Student: What is the target?

Tutor: It is an ATPase from Streptomyces, possibly just one domain of the protein.

Student: Here is the target sequence: MTDHTQQPVTITSFGYGHAPAPEATAVYDVRAHFRDPHVDPALRHQTAESPDVFATVMNTPGVAALVDCIVHTVFSYRAGPTPAPITIAIGCVGGRHRSAAIAIRVAQILAGAQMPATLEHRDIARPVIARPETSTGDTAPATAAGGR

And here is the starting design, a 73-residue minibinder: NLSEKAKEILRSIMRFIIEEGISESLARRFLEYLFKNSGIDEKTYEKLLKAIKKGYKSDKKEIIEVFKKFLKQ

The predicted pose of the binder on its target:
Amino acid sequence: MTDHTQQPVTITSFGYGHAPAPEATAVYDVRAHFRDPHVDPALRHQTAESPDVFATVMNTPGVAALVDCIVHTVFSYRAGPTPAPITIAIGCVGGRHRSAAIAIRVAQILAGAQMPATLEHRDIARPVIARPETSTGDTAPATAAGGR
Amino acid sequence: NLSEKAKEILRSIMRFIIEEGISESLARRFLEYLFKNSGIDEKTYEKLLKAIKKGYKSDKKEIIEVFKKFLKQ
């Protein structure tokens, strides 16, 4: 089996509301299915590096199973006969909560298996995305009409 | 006897099973990685794999008891 220096793994979190998904071996869109309707407004201005935000995301039904699937995806690519960089991108609207927490957890699990990954948070320090008064932007962000 | 790297990975698998509650499929994948990358023999691998499969069906503490025996060698 090849070591990490021949097949580097990068886990990137991002926000669709800030920019399109980065190029990656696999992209996981977590906008629509994992929104918690009871999100504490105080958490809105924190990031997934906060224990409260992290726990809220991890307790969302289906998220632990998704984390499991993402880790298996990395192992599957690693098992392939041809070494290449493995890049996993995980996106929510703002890149501060759901995608960042999931990326942190995936990286923790990989490190425990002695397969450390570079963890990148593209948008975690970006401002909270302002919403129009009637907008449901969490479910329909992005500039799909303006994208290439 | 297991190498120190192999013991470290085994401890990590135990921690994830007890403290973090990973799935059986992840636990088996971690063990497979250990087998392929840390040089444990096939007999040891098969014993640890059997323990994971049985413990997830019944009592995860049984997994830990088997793993601890290998860590003490």
């Amino acid at each position: 089996m090849t070591d990490h220096t021949q097949q580097p793994v990068t886990i990137t979190s991002f926000g669709y509301g800030h920019a399109p998904a980065p190029e990656a071996t696999a992209v996981y869109d977590v906008r629509a299915h994992f929104r918690d309707p009871h999100v504490d407004p105080a958490l809105r201005h924190q990031t997934a590096e906060s224990p409260d935000v992290f726990a809220t995301v991890m307790n969302t039904p289906g998220v632990a199973a998704l984390v499991d699937c993402i880790v298996h995806t990395v192992f599957s690519y690693r098992a392939g006969p041809t070494p290449a960089p493995i890049t996993i991108a995980i996106g929510c609207v703002g890149g501060r909560h759901r995608s960042a927490a999931i990326a942190i957890r995936v990286a923790q699990i990989l490190a425990g298996a002695q397969m450390p990954a570079t963890l990148e948070h593209r948008d975690i320090a970006r401002p909270v995305i302002a919403r129009p008064e009637t907008s449901t932007g969490d479910t329909a962000p992005a500039t799909a009409a303006g994208g290439r | 006897n297991l190498s120190e790297k192999a013991k470290e990975i085994l401890r990590s698998i135990m921690r994830f099973i007890i403290e973090e509650g990973i799935s059986e499929s992840l636990a088996r994948r971690f063990l497979e990685y250990l087998f392929k990358n840390s040089g444990i023999d096939e007999k040891t691998y098969e014993k640890l794999l059997k323990a994971i499969k049985k413990g997830y069906k019944s009592d995860k503490k049984e997994i830990i008891e088997v793993f601890k025996k290998f860590l003490k060698q």

Which site are we considering?

Tutor: A mostly helical surface, formed by target residues between Asp68 and Ala79 and between Arg105 and Met115. All structures and binding outcomes here are computed, not measured. Each trial is compared with the parent sequence, meaning the best design so far.

Student: The first trial is Ser12Asn. How does its predicted affinity compare with the parent's?

Tutor: Ser12 is in the binder's first helix. The starting design has no reliable placement on the target, so its contacts are unknown. The variant is predicted to match it closely. Asn12 rests against target Gly112, apparently to little benefit, and the parent stays.

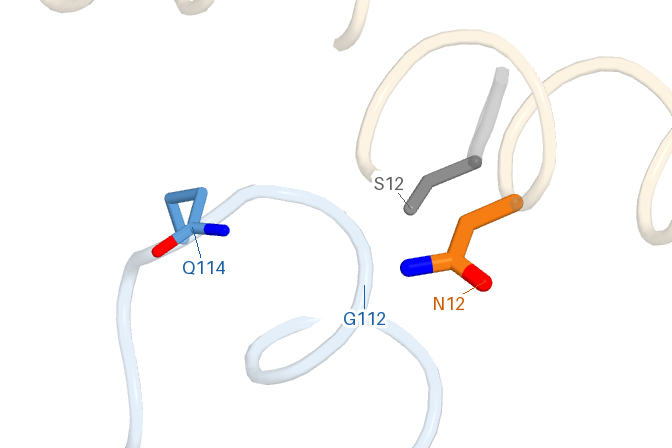
Ser12Asn near target Gly112 and Gln114, with the old side chain gray, the new one orange and target residues blue. Only one of the repeated predictions is pictured each time, with dashes for its possible hydrogen bonds; the text counts only contacts that most of the models share.

Student: Is predicted binding increased, decreased or unchanged by Glu20Tyr?

Tutor: This replaces an acid in the first helix with an aromatic ring. Predicted binding is decreased. Neither version docks convincingly, so contacts offer no explanation.

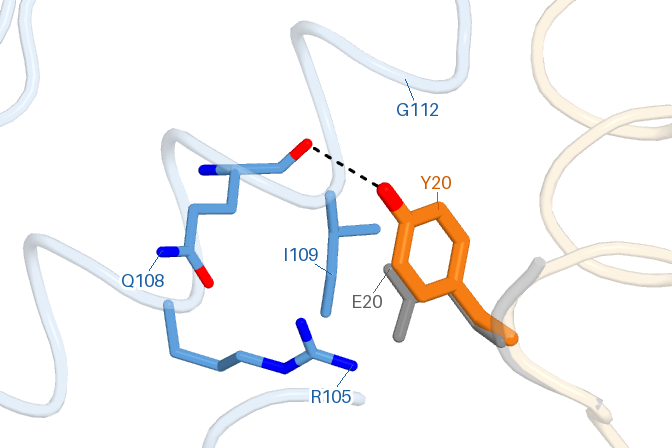
Glu20Tyr near target Arg105, Gln108 and Ile109, with the old binder overlaid on the new pose.

Student: Any binding penalty from Glu20Trp?

Tutor: The same glutamate becomes a still larger ring. Yes, a penalty is predicted. The placement remains uncertain, so I cannot attribute it to a particular clash.

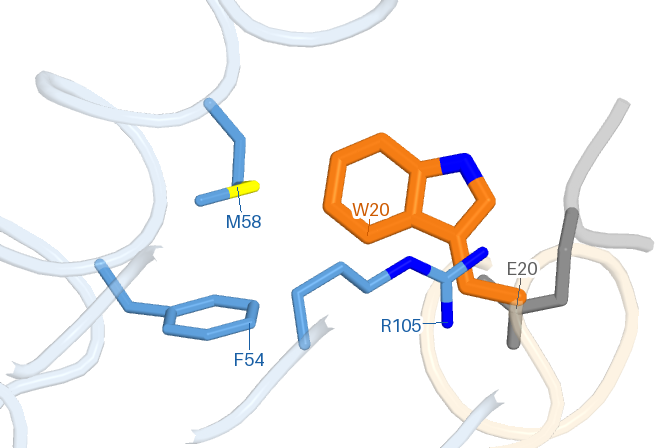
Glu20Trp near target Phe54, Met58 and Arg105.

Student: Does Ser12Tyr/Leu26Ala/Phe30Leu improve the fit?

Tutor: It enlarges a side chain in the first helix and shrinks two hydrophobic ones in the second. No, predicted binding worsens. There is no dependable interface to inspect, and the three effects cannot be separated.

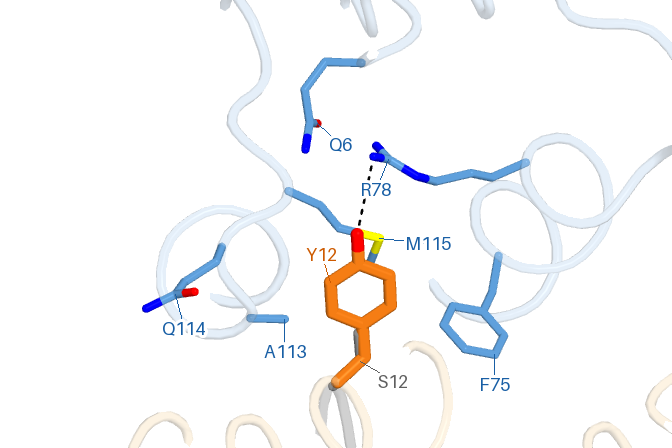
Ser12Tyr near target Phe75, Arg78 and Met115, with the old binder overlaid on the new pose.

Student: How does Arg29Pro compare with the parent?

Tutor: Arg29 lies in the second helix, with no established partner. The variant is predicted to fall short, and its position is unresolved too. Proline cannot donate a backbone hydrogen bond, so it may disturb the helix.

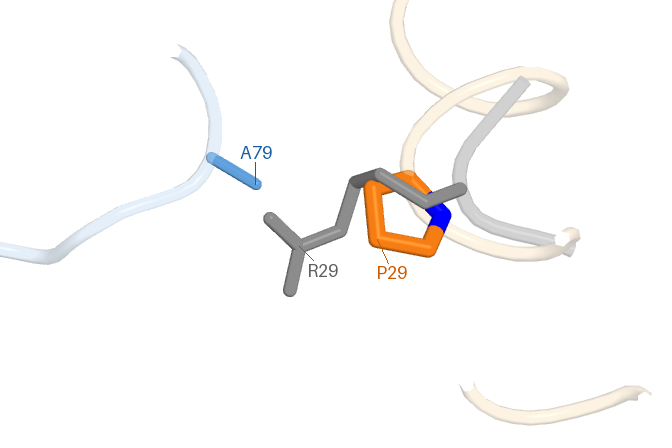
Arg29Pro near target Ala79, with the old binder overlaid on the new pose.

Student: How would you classify Ile22Glu?

Tutor: Ile22 is in the loop between those helices. Predicted binding is decreased. Trading a hydrophobic side chain for a charge might cost some packing, but no trustworthy pose supports that guess.

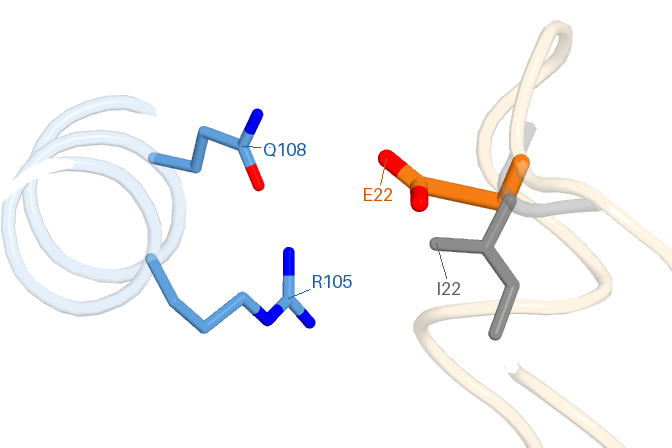
Ile22Glu near target Arg105 and Gln108, with the old binder overlaid on the new pose.

Student: Is there a cost to Arg15Met?

Tutor: It removes a positive charge from the first helix. No cost is predicted, and no bonus either. The binder still has no clear placement, and the parent stays.

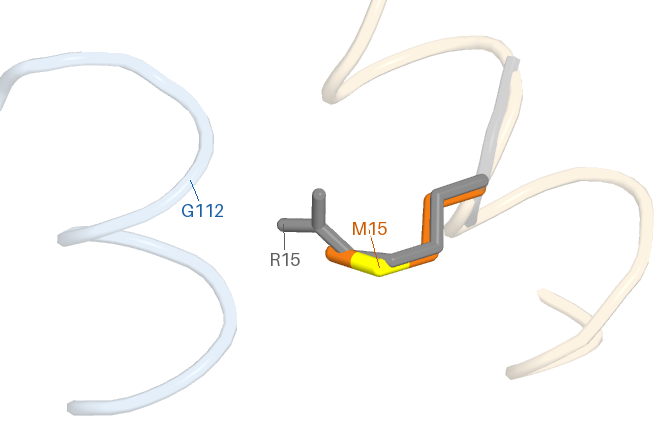
Arg15Met near target Gly112.

Student: Does Ile9Val/Leu26Pro/Asn37Gln make a better interface?

Tutor: Ile9 is in the first helix, and the other two are in the second. No, predicted binding worsens, and the docking stays ambiguous. A helix-breaking proline is a plausible cause, though it is not tested alone.

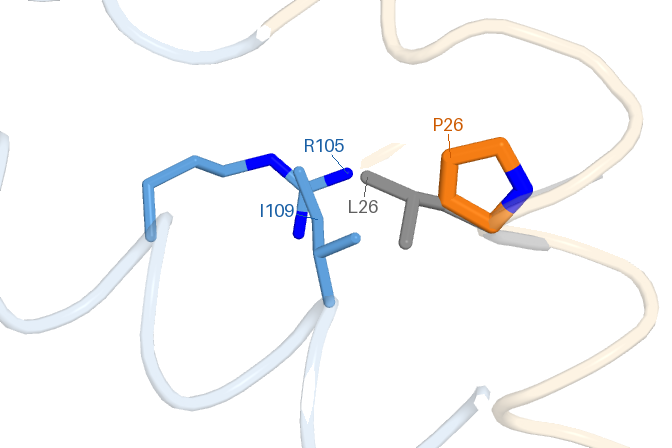
Leu26Pro near target Arg105 and Ile109, with the old binder overlaid on the new pose.

Student: Where does Glu20Ile/Ser25Leu/Phe30Asp stand against the parent?

Tutor: It makes two polar positions hydrophobic and replaces a ring with an acid. It is predicted to fall short. With no credible contacts before or after, none of the three can be singled out.

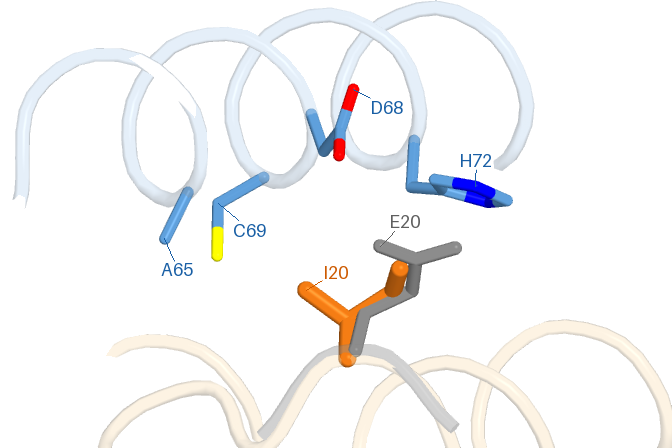
Glu20Ile near target Asp68, Cys69 and His72, with the old binder overlaid on the new pose.

Student: Which way does Phe16Arg/Ser25Ala/Leu26Ala move binding?

Tutor: It puts a charge in the first helix and trims two side chains in the second. Predicted binding is decreased. Lost hydrophobic surface could be responsible, but the pose is too uncertain to tell.

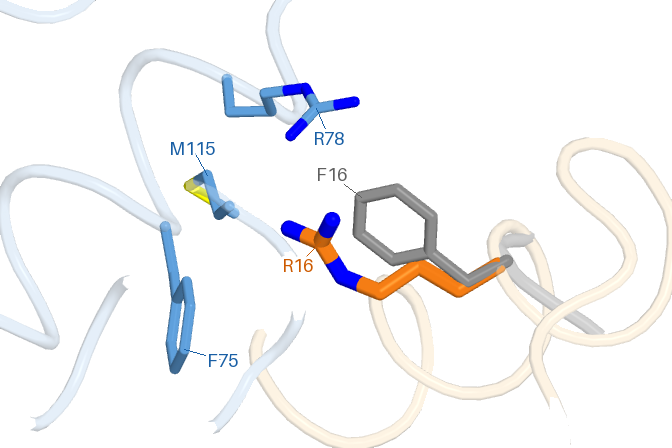
Phe16Arg near target Phe75, Arg78 and Met115, with the old binder overlaid on the new pose.

Student: Any penalty from Ser12Asn/Phe16Leu/Phe30Ile?

Tutor: This pairs the earlier asparagine with smaller hydrophobic replacements for a ring in each helix, neither of which has known contacts. No penalty is predicted; it is a bonus, and this becomes the parent sequence.

The binder now has a defined placement. Asn12 meets target Gly112, Leu16 lies against Ile109, and Ile30 touches Phe75 and Ala113. Smaller side chains may let the helices settle closer to the target. Ser12Asn alone makes little difference, so at least one of the other mutations probably matters, but I cannot say which.

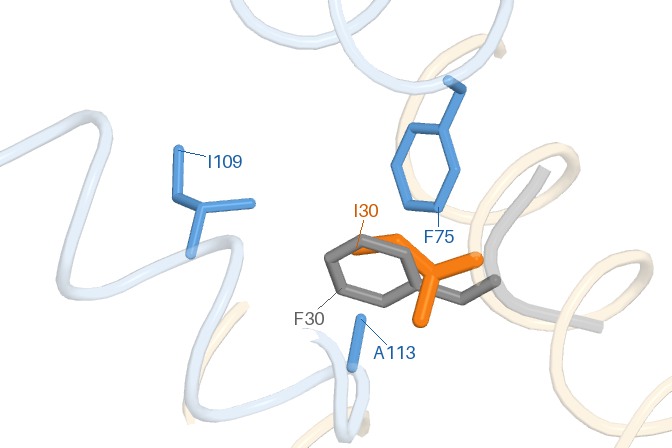
Phe30Ile near target Phe75, Ile109 and Ala113.

Student: Does Ser25Met/Arg29Asp/Tyr33Pro improve complementarity?

Tutor: All three are in the second helix. Ser25 hydrogen-bonds to target His72, and Arg29 lies along His72 and Phe75. Tyr33 contacts Phe75, Ala113 and Met115 and hydrogen-bonds to Gln6.

No, predicted binding worsens greatly, and the defined placement is lost. A removed hydrogen bond partner, a reversed charge and a proline in the helix could each contribute.

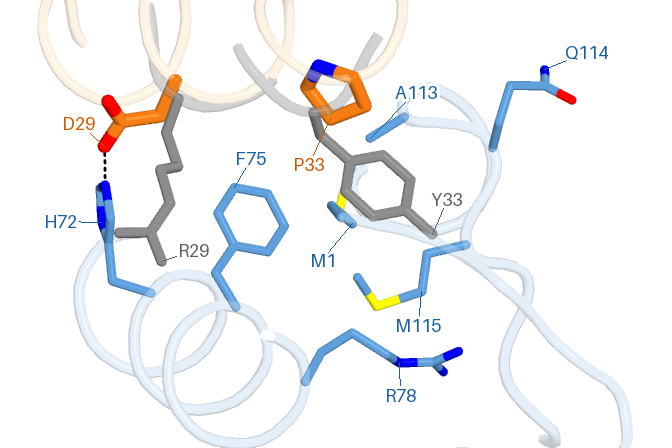
Tyr33Pro and Arg29Asp near target His72, Phe75, Arg78 and Met115.

Student: How does Leu26Lys compare with the parent?

Tutor: Leu26, in the second helix, nestles among target Asp68, Val71, His72 and Ile109. The variant is predicted to fall far short, and it no longer docks reliably. Burying a charge beside valine and isoleucine is probably too costly, even with Asp68 nearby. The earlier alanine and proline variants also fare worse, although both carry other mutations.

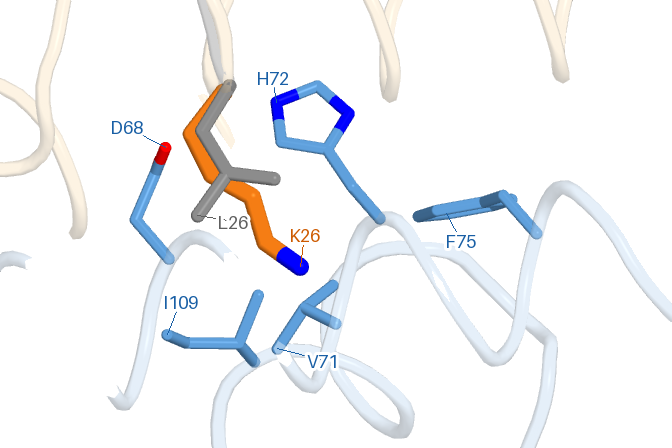
Leu26Lys near target Asp68, Val71, His72, Phe75 and Ile109, with the variant overlaid on the earlier design's pose.

Student: How would you classify Glu20Tyr on the current parent?

Tutor: Here Glu20 touches target Arg105 and forms a salt bridge with it. Predicted binding is greatly increased, and this becomes the parent sequence.

Tyr20 lies against Arg105 and Gln108. Binder Leu16 also gains contact with Gly112, Leu26 with Phe75, and Leu34 with Gln114, while Lys5 loses its contact with Gln114. A broad ring against these long side chains may be worth more than an exposed salt bridge. The same mutation scores worse in the starting design, so its benefit seems to depend on an interface that already holds the ring in place.

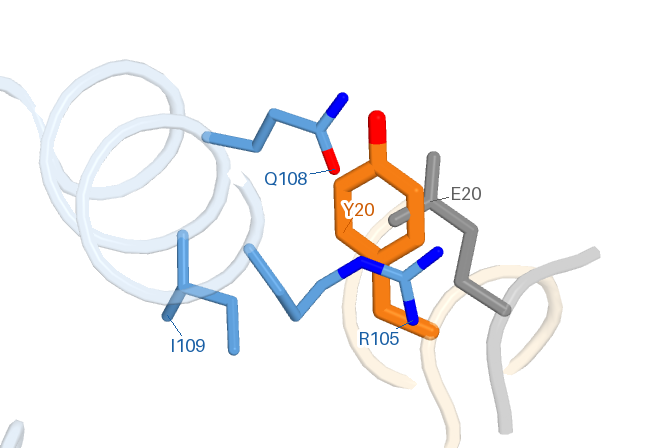
Glu20Tyr near target Arg105, Gln108 and Ile109.

Student: Does Ile22Val carry a penalty?

Tutor: Ile22 reaches from the loop to target Ile109. No penalty is predicted, and no bonus either. Valine keeps that contact, suggesting that the extra carbon is dispensable, whereas the earlier glutamate gives up hydrophobic character. The parent keeps Ile22.

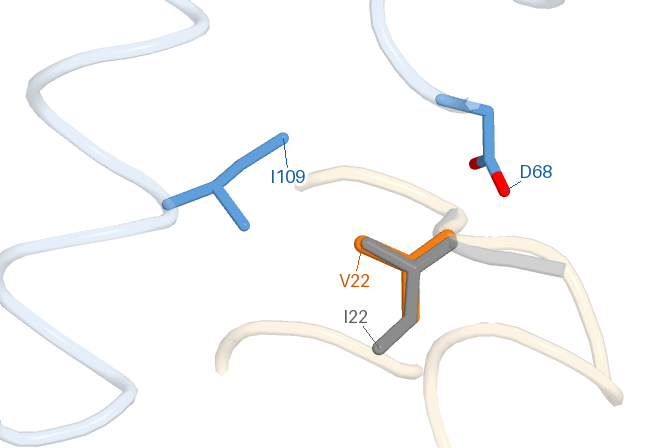
Ile22Val near target Asp68 and Ile109.

Student: Does Tyr33Asp improve the fit?

Tutor: In this parent, Tyr33 rests against target Phe75 and Met115. No, predicted binding worsens. Asp33 still touches Phe75 and forms a salt bridge with Arg78, but it loses Met115, and binder Leu34 loses Gln114. The charge pair apparently cannot make up for the ring's hydrophobic coverage, so Tyr33 stays.

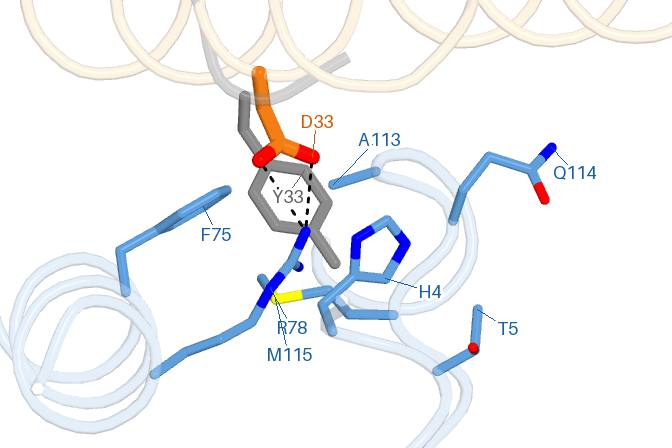
Tyr33Asp near target Phe75, Arg78, Gln114 and Met115.

Student: How does Asn37Asp measure up?

Tutor: Asn37, in the second helix, makes no lasting contact with the target. The variant is predicted to outperform the parent and replaces it. Asp37 makes no lasting contact either, though binder Leu34 now reaches target Ala113. The effect may be indirect, through charge or a small shift of the helix; the contacts do not settle it.

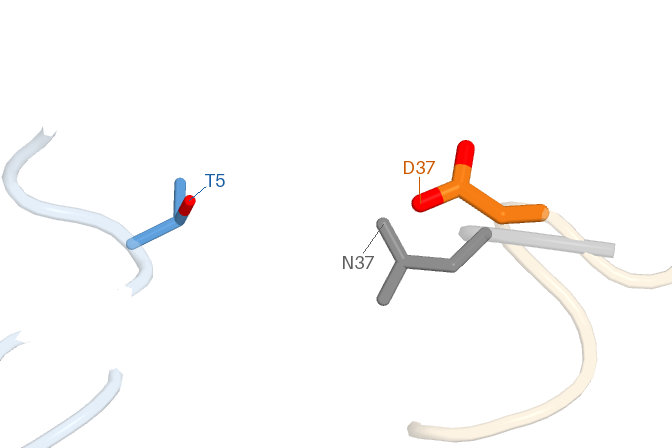
Asn37Asp near target Thr5.

Student: Is binding increased, decreased or unchanged by Glu4Lys?

Tutor: Glu4, early in the first helix, has no consistent target partner. Predicted binding is essentially unchanged. Lys4 has no partner either, which probably explains why reversing the charge matters so little. The parent stays.

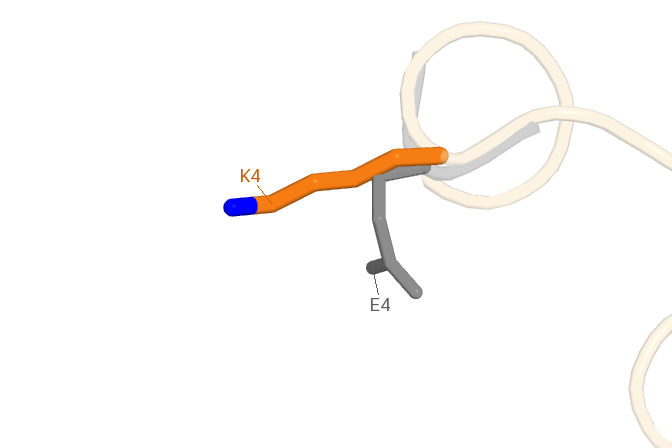
Glu4Lys, with no target residue close enough to be drawn.

Student: Which design is best overall?

Tutor: The one carrying Ser12Asn/Phe16Leu/Glu20Tyr/Phe30Ile/Asn37Asp. It is predicted to bind far better than the starting design, with a confidently modelled interface.

Its sequence is: NLSEKAKEILRNIMRLIIEYGISESLARRILEYLFKDSGIDEKTYEKLLKAIKKGYKSDKKEIIEVFKKFLKQ

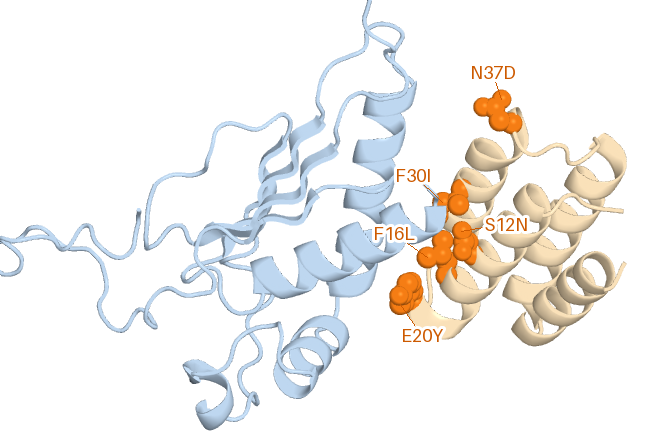
The final complex, with the target pale blue, the binder pale orange and side chains that differ from the start shown as orange spheres.

Student: So what does this target want from a binder?

Tutor: The predictions favor a hydrophobic center made of aliphatic side chains. Binder Leu26 sits against target Asp68, Val71, His72 and Phe75, Ile30 against Phe75 and Ala113, and Leu16 against Ile109 and Gly112. Isoleucine or valine at position 22 meets Ile109, and Leu34 covers Ala113 and Gln114.

Once that center is in place, they favor aromatic rings at its edges: Tyr20 against target Arg105 and Gln108, and Tyr33 against Phe75 and Met115. At both positions, tyrosine is predicted to do better than an acid that forms a salt bridge.

Polar residues complete the modelled interface, though their individual worth is less certain. Binder Asn12 hydrogen-bonds to the backbone of target Gly112, Ser23 to Asp68, and Ser25 to His72, while Arg29 lies along His72 and Phe75. Aspartate is favored at position 37, without a direct partner.

The predictions argue against lysine at position 26, acids at 22 and 33, and prolines in the second helix. They also caution against dismissing a mutation tested only in a binder that has no settled pose.